# Designing an antibody against a HEPN domain, one substitution at a time

An arginine sits on a loop of our target, a HEPN domain-containing protein from Thermoproteaceae. It offers a binder a positive charge to pair with, a long side chain to lean against and a backbone open to hydrogen bonds. Nearby helices and loops complete the site.

Target sequence: MAHRWYSRAGRFRALASEFLRRGFYPEACFFAQQSAEFYLKGKLIEVTGARLYTHSILQLLTVLYQTLGRELSEELVRCAKYLTEQYIGSRYPDARMLEYDKDDAEQCIKCMEMIFTNVF

The binder is an antibody Fv, made of heavy chain (HC) and light chain (LC) variable domains.

Starting design: VH: EVQLVESGGGLVQPGGSLKLSCAASGFTDDNHADNWVRQAPGKGLEWVARILDKENEYDTYYADSVKDRFTISRDDSKNTAYLQMNNLKTEDTAVYYCARLEIENGIVVLYWGQGTLVTVSS VL: QTVVTQEPSLTVSPGGTVTLTCGSSTGAGGGKLAINWVQQKPGQAPRGLIGSTSKRLSGTPARFSGSLLGGKAALTLSGVQPEDEAEYYCLLITAGSMVFGGGTKLTVL

Co-folded model of the target and the binder:
């Protein structure tokens, strides 16, 4: 059940890392966001059996930690906010976003890895 | 307002079968999990079964005491959950509640129906 | 296999304060399980009181508060009213099950 969400999160995690390595920086950020989204949705399903309709990493993380009675670190909140922005900003090349560079993509990967490492 | 209404309870002999229904109204989403919870006379609450939403392929879970005898299902077009109970035993005598689990405004909420009585007696 | 333990009964005077606890064999309130509290008055269906460990559900009076206390979940009633006489269940939710405690019968005398 939750393993299907984790399996897809794992595939997106691998794709995000591959896109960073190959210089496809917007794609690295998009898949980093998607990876975190699926991972956190899997966690919510694991502890509640229900889903939350959102692409916001911050909302998923906040609801998960509130449900469990846990405190969120400032660092996780910053990463969740950053990843949340990538869902739109990395998908629409005509948005007002400046071009993604390597530093942006490395930050996306770092935040994705923070979610996997620190959320159980 | 939101409401859950169980039906299908009654008197049945050991070894018999019943099918319970839980009709929901006032709910707008189908990303919930539906549960059956029972309460034997003078006893506490006991979880029986759960069915997840469509995106989770309607996965089902059962308490060990009812596994292989009970089947939970749902029909989203009718906003209704069901509990098929086969090979009923006297220890299955209880009030059966449906309980809908949602995340509402960031809070895990469990909505309850009024219950339907199942009596298994010879 | 998880067993959830609650006080079988507690008594409180009107206006008093009482705390009900909820412990589990696997560490309820250890931050890995969702905790809900449910009220059931005689002859009535259960009613949700607290979701997500500490959040009052719609219609739950402010005198009810949920918390984590020393590795257990806790439900505290401050300024108890006669209508609070009921049975209170804690509920641990997991992906594939729910585990109810045995319930605490609260008597208001």

Residues are numbered sequentially along each chain, without an antibody numbering scheme. Every structure and every effect on binding described here comes from computation, not experiment. Each round makes one substitution in the template, meaning the best design so far.

## Round 1: HC L101G

Problem: Does HC L101G make the binder less sticky toward the target?

Solution: Yes, it is predicted to be far less sticky. The CDR-H3 leucine rests against target T48, and glycine removes that side chain entirely. The variant has no reliable binding pose, which suggests that this nonpolar contact helps seat the antibody. Leucine stays.

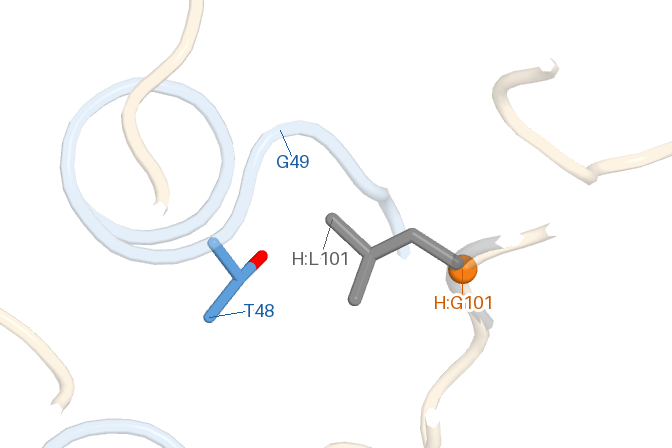
HC L101G near target T48 and G49, with the old side chain in gray, the new residue in orange and target residues in blue. Each close-up shows one of several predicted models, with close polar atoms joined by dashes; only those that persist from model to model count as bonds in the text.

## Round 2: LC A34K

Problem: Is LC A34K predicted to improve on the template?

Solution: No, it is a large step backward. The CDR-L1 alanine only grazes target V47, T67 and L68, and with lysine the complex cannot be placed with confidence. A long, charged side chain probably fits poorly against this mostly nonpolar patch, so alanine remains.

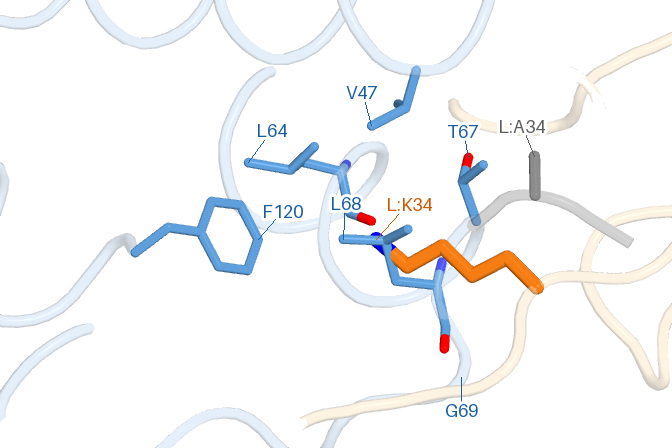
LC A34K laid onto the earlier design's pose, near target V47, T67 and L68.

## Round 3: HC N31Y

Problem: Is binding diminished in the HC N31Y variant?

Solution: No, predicted binding is about the same. The CDR-H1 asparagine hydrogen-bonds to the backbone of target R51, the loop arginine, and lies against target R51 and Y53. Tyrosine keeps only the packing against R51. Its broad ring may make up for the lost bonds, but the template is unchanged.

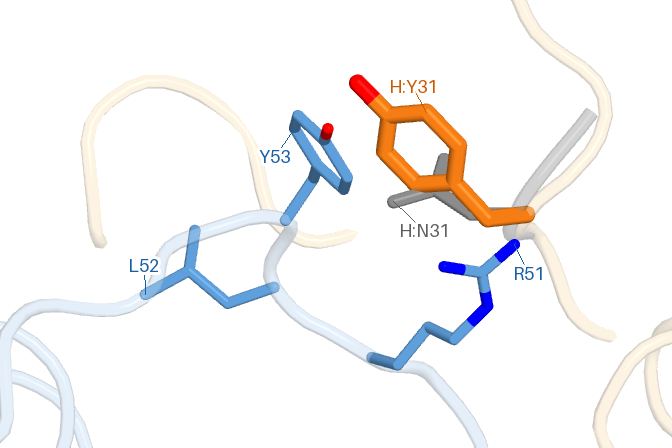
HC N31Y beside target R51, L52 and Y53.

## Round 4: HC N31D

Problem: With HC N31D, does the binder become less sticky?

Solution: No, it is modelled as about equally sticky. Aspartate keeps the backbone-to-backbone bond and the packing with target R51, but loses the other bond to that backbone and the contact with target Y53. A negative charge near the arginine may offset those losses. Asparagine stays.

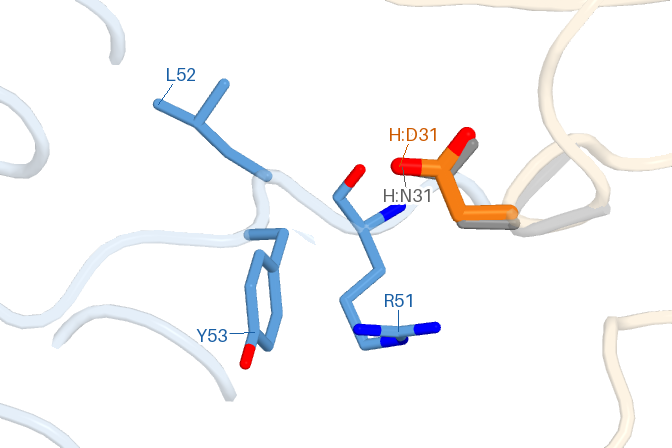
HC N31D beside target R51, L52 and Y53.

## Round 5: LC A95G

Problem: Should we expect LC A95G to be an improvement?

Solution: Yes, it is a predicted improvement. Glycine in CDR-L3 gives up alanine's packing against target E46 but keeps the bond between their backbones. Elsewhere, HC R50 gains a hydrogen bond to the backbone of target T48, and LC S52 replaces HC G106 in bonding to target Q66. The smaller, more flexible residue may let the interface settle differently. LC G95 joins the template.

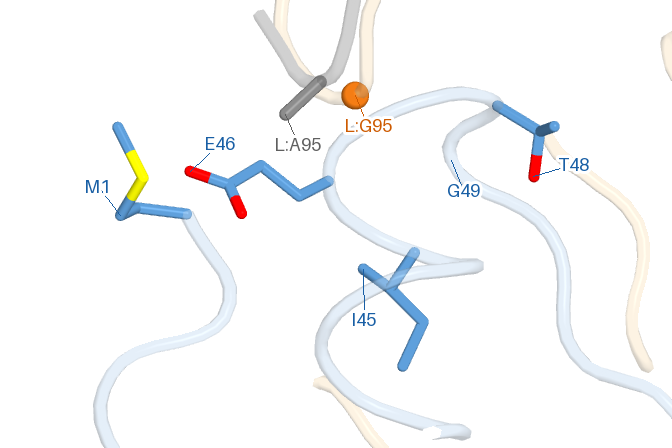
LC A95G with target M1, I45, E46, T48 and G49.

## Round 6: HC D53E

Problem: Does HC D53E diminish binding?

Solution: Yes, computed binding is diminished. The CDR-H2 aspartate both lies against target R51 and forms a salt bridge with it, whereas glutamate keeps only the bridge. The bond to target Q66 also returns from LC S52 to HC G106, and LC S52 meets target T67. Pairing the charges from a longer side chain may cost a snug fit, and aspartate stays.

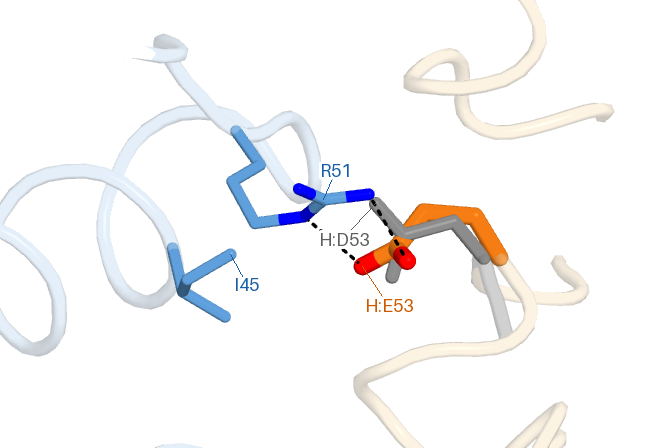
HC D53E with target I45 and R51.

## Round 7: LC G31F

Problem: Is the binder less sticky with LC G31F?

Solution: Yes, it is predicted to be less sticky. The CDR-L1 glycine brushes target L68, R70 and F120, while phenylalanine brushes only L68 and R70. The bond to target Q66 again moves from LC S52 to HC G106. The ring finds no firm contact and may restrict a loop that benefits from flexibility. Glycine is retained.

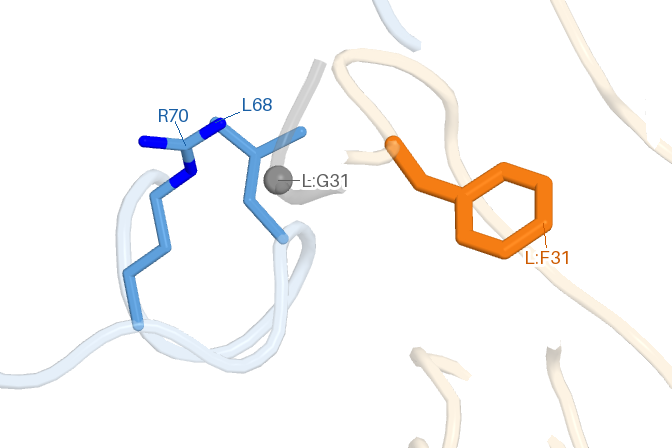
LC G31F near target L68 and R70.

## Round 8: LC T53I

Problem: Is LC T53I predicted to be a step up from the template?

Solution: Yes, a large one. The CDR-L2 threonine hydrogen-bonds to the backbone of target T67 and touches target G69. Isoleucine trades these for packing against target L68, while HC G106 takes back the bond to target Q66 from LC S52. That switch also occurs in poorer variants, so the hydrophobic contact is the likelier source of the gain. LC I53 is carried forward.

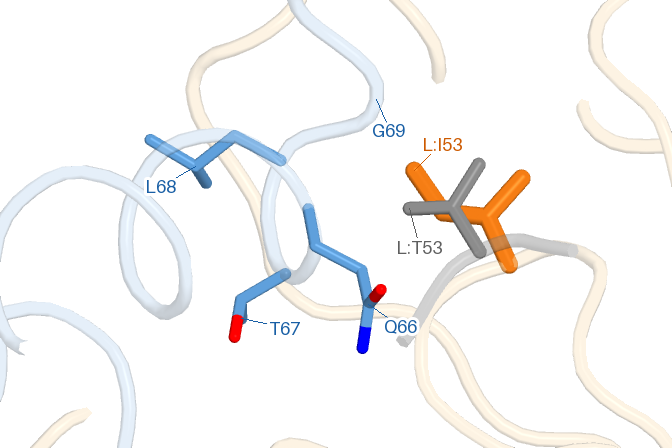
LC T53I alongside target Q66, T67, L68 and G69.

## Round 9: LC G30Y

Problem: Is binding weakened by LC G30Y?

Solution: No, predicted binding is essentially unchanged. Neither glycine nor tyrosine makes lasting contact with the target from this CDR-L1 position, so the ring probably has nothing to engage. The template keeps glycine.

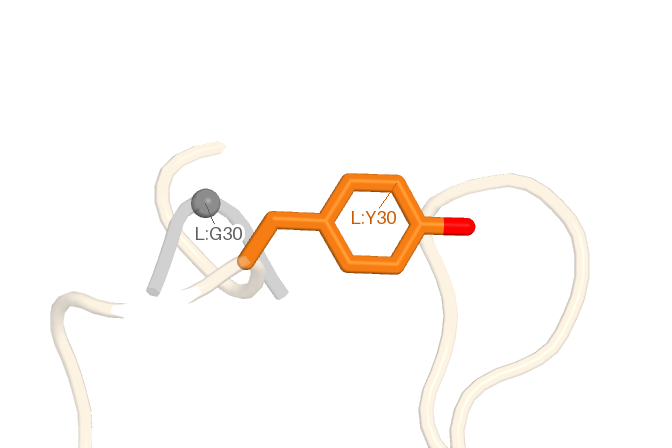
LC G30Y, with no target residue close enough to be drawn.

## Round 10: HC D53Q

Problem: Does HC D53Q cost the binder any stickiness?

Solution: No, it is computed to be about as sticky. Glutamine loses the salt bridge to target R51, as does nearby HC E55, but still packs there and adds a hydrogen bond to the backbone of target G49. HC N31 shifts a hydrogen bond from the arginine's backbone to its side chain, HC L101 reaches target A50, and HC I103 reaches target V63.

These gains may balance the lost charge pairing. Glutamine is about as long as glutamate, so length alone cannot explain round 6. Aspartate stays.

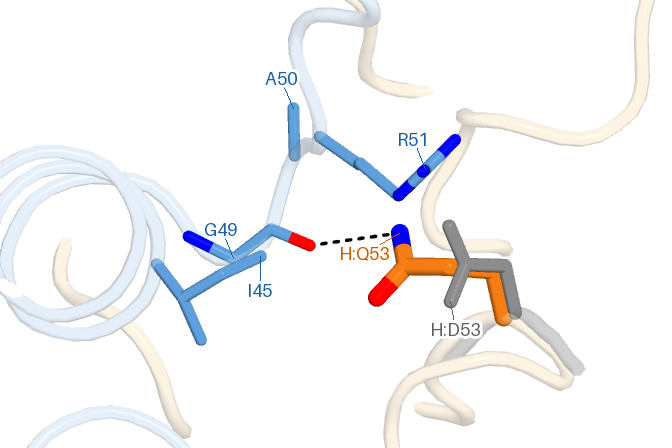
HC D53Q with target I45, G49, A50 and R51.

## Round 11: HC N105L

Problem: Does HC N105L improve on the template?

Solution: No, the two are predicted to be roughly equal. Although this position lies in CDR-H3, neither residue holds a contact with the target. A hydrophobic side chain presumably needs a partner to help, and asparagine remains.

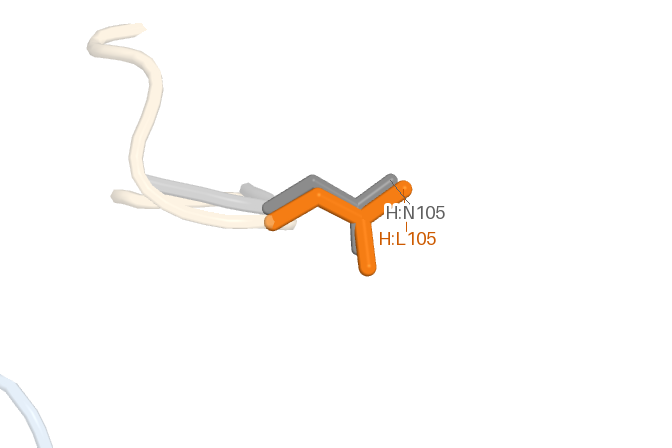
HC N105L, with no target residue near enough to show.

## Round 12: LC G95K

Problem: Is binding diminished in the LC G95K variant?

Solution: Yes, modelled binding is diminished. Lysine keeps the backbone bond to target E46 and adds packing against target I45 and E46. However, HC D59 loses its salt bridge to target R4 and rests against target M1 instead. Glycine outranks both alanine and lysine here, suggesting that a side chain disturbs more than it contributes. Glycine stays.

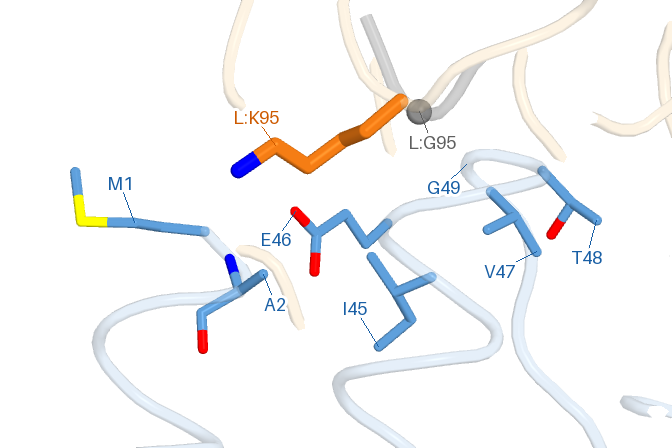
LC G95K near target M1, I45, E46 and their neighbours.

## Round 13: HC L52S

Problem: With HC L52S, is the binder less sticky?

Solution: Yes, far less sticky by prediction. The CDR-H2 leucine presses against target G49, whereas serine only skims target M1. The backbone-to-backbone bond from HC N31 to target R51 disappears, as do the bond from HC R50 to target T48 and the packing of HC N56 against target I45. HC I103 does gain contact with target V63. The leucine appears to brace its neighbours, and it is retained.

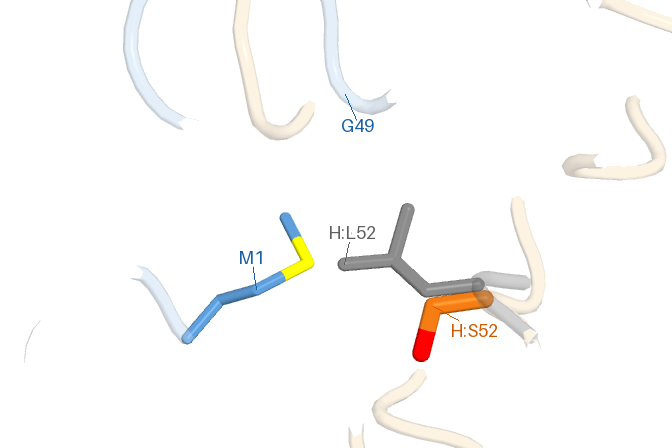
HC L52S with target M1 and G49.

## Round 14: HC D29W

Problem: Is HC D29W expected to be an improvement?

Solution: No, the prediction is roughly a tie. The CDR-H1 aspartate has no persistent target contact, while tryptophan lies against target Y53. This aromatic contact may be too peripheral to matter, and the template keeps aspartate.

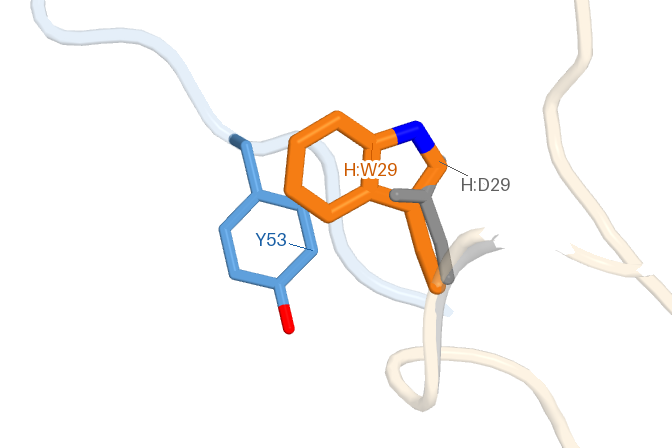
HC D29W beside target Y53.

## Round 15: HC G106N

Problem: Does HC G106N reduce binding?

Solution: No, predicted binding stays about level. Asparagine preserves the hydrogen bond from the CDR-H3 backbone to target Q66, adds a bond to target Q59 and, along with HC I103, packs against target V63. The contacts do not explain why this brings no gain. Glycine stays.

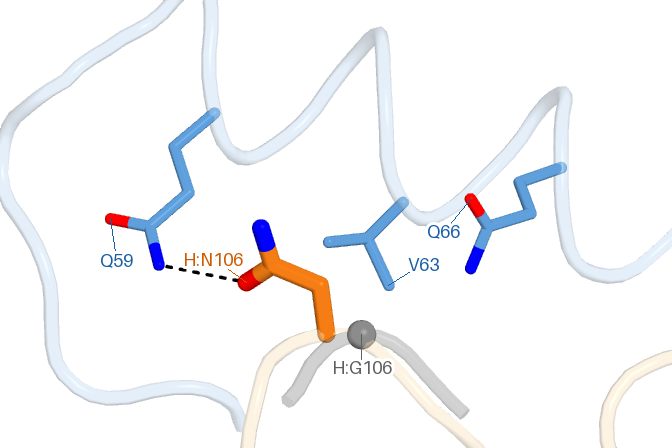
HC G106N with target Q59, V63 and Q66.

## Round 16: LC L33Y

Problem: Does LC L33Y leave the binder less sticky?

Solution: No, it is predicted to become stickier. Leucine and tyrosine both make only glancing contact with target T67 and L68 from CDR-L1, and HC V108 loses its packing against target T67. The contacts leave the gain unexplained. LC Y33 enters the template.

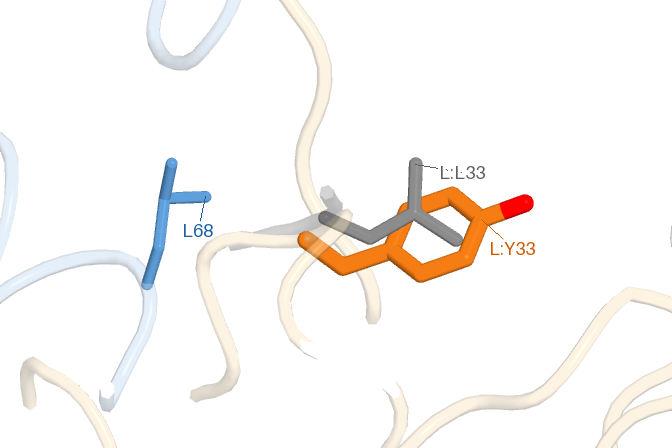
LC L33Y near target L68.

## The assembled design

The overall best carries LC A95G, LC T53I and LC L33Y. It is predicted to bind far better than the starting design, and its interface is modelled with confidence.

Final design: VH: EVQLVESGGGLVQPGGSLKLSCAASGFTDDNHADNWVRQAPGKGLEWVARILDKENEYDTYYADSVKDRFTISRDDSKNTAYLQMNNLKTEDTAVYYCARLEIENGIVVLYWGQGTLVTVSS VL: QTVVTQEPSLTVSPGGTVTLTCGSSTGAGGGKYAINWVQQKPGQAPRGLIGSISKRLSGTPARFSGSLLGGKAALTLSGVQPEDEAEYYCLLITGGSMVFGGGTKLTVL

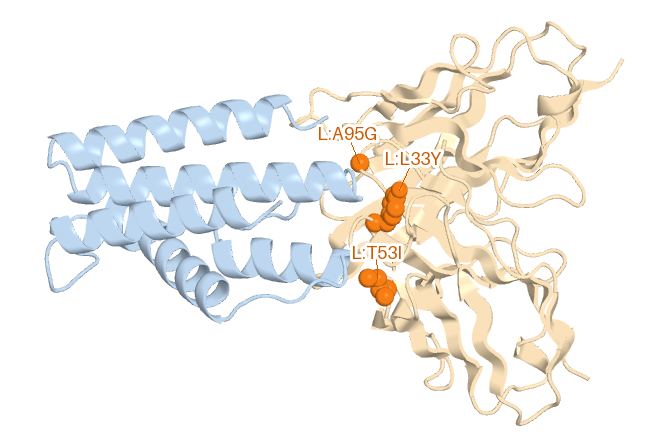
The whole final complex, with the target in pale blue, the binder in pale orange and side chains that differ from the start as orange spheres.

## What this target wants from a binder

The predictions favor nonpolar side chains in specific places: HC L101 against target T48, HC L52 against target G49 and M1, and LC I53 against target L68. They also favor tyrosine over leucine at LC 33, for reasons that remain unclear.

Polar contacts surround this packing. HC N31 and HC D53 engage target R51 with some latitude: tyrosine or aspartate serves about as well at HC 31, and glutamine does at HC 53, though glutamate falls short. HC E57 and HC D59 form salt bridges with target R4, but no substitution tests them directly.

Elsewhere the predictions favor small residues, namely glycine at LC 95, where the backbone bonds to target E46, glycine at LC 31 and alanine at LC 34. They argue against lysine at LC 34 or LC 95, phenylalanine at LC 31, and shrinking HC L52 or HC L101. Larger side chains at LC 30, HC 29, HC 105 and HC 106 bring no predicted benefit, even where they reach the target.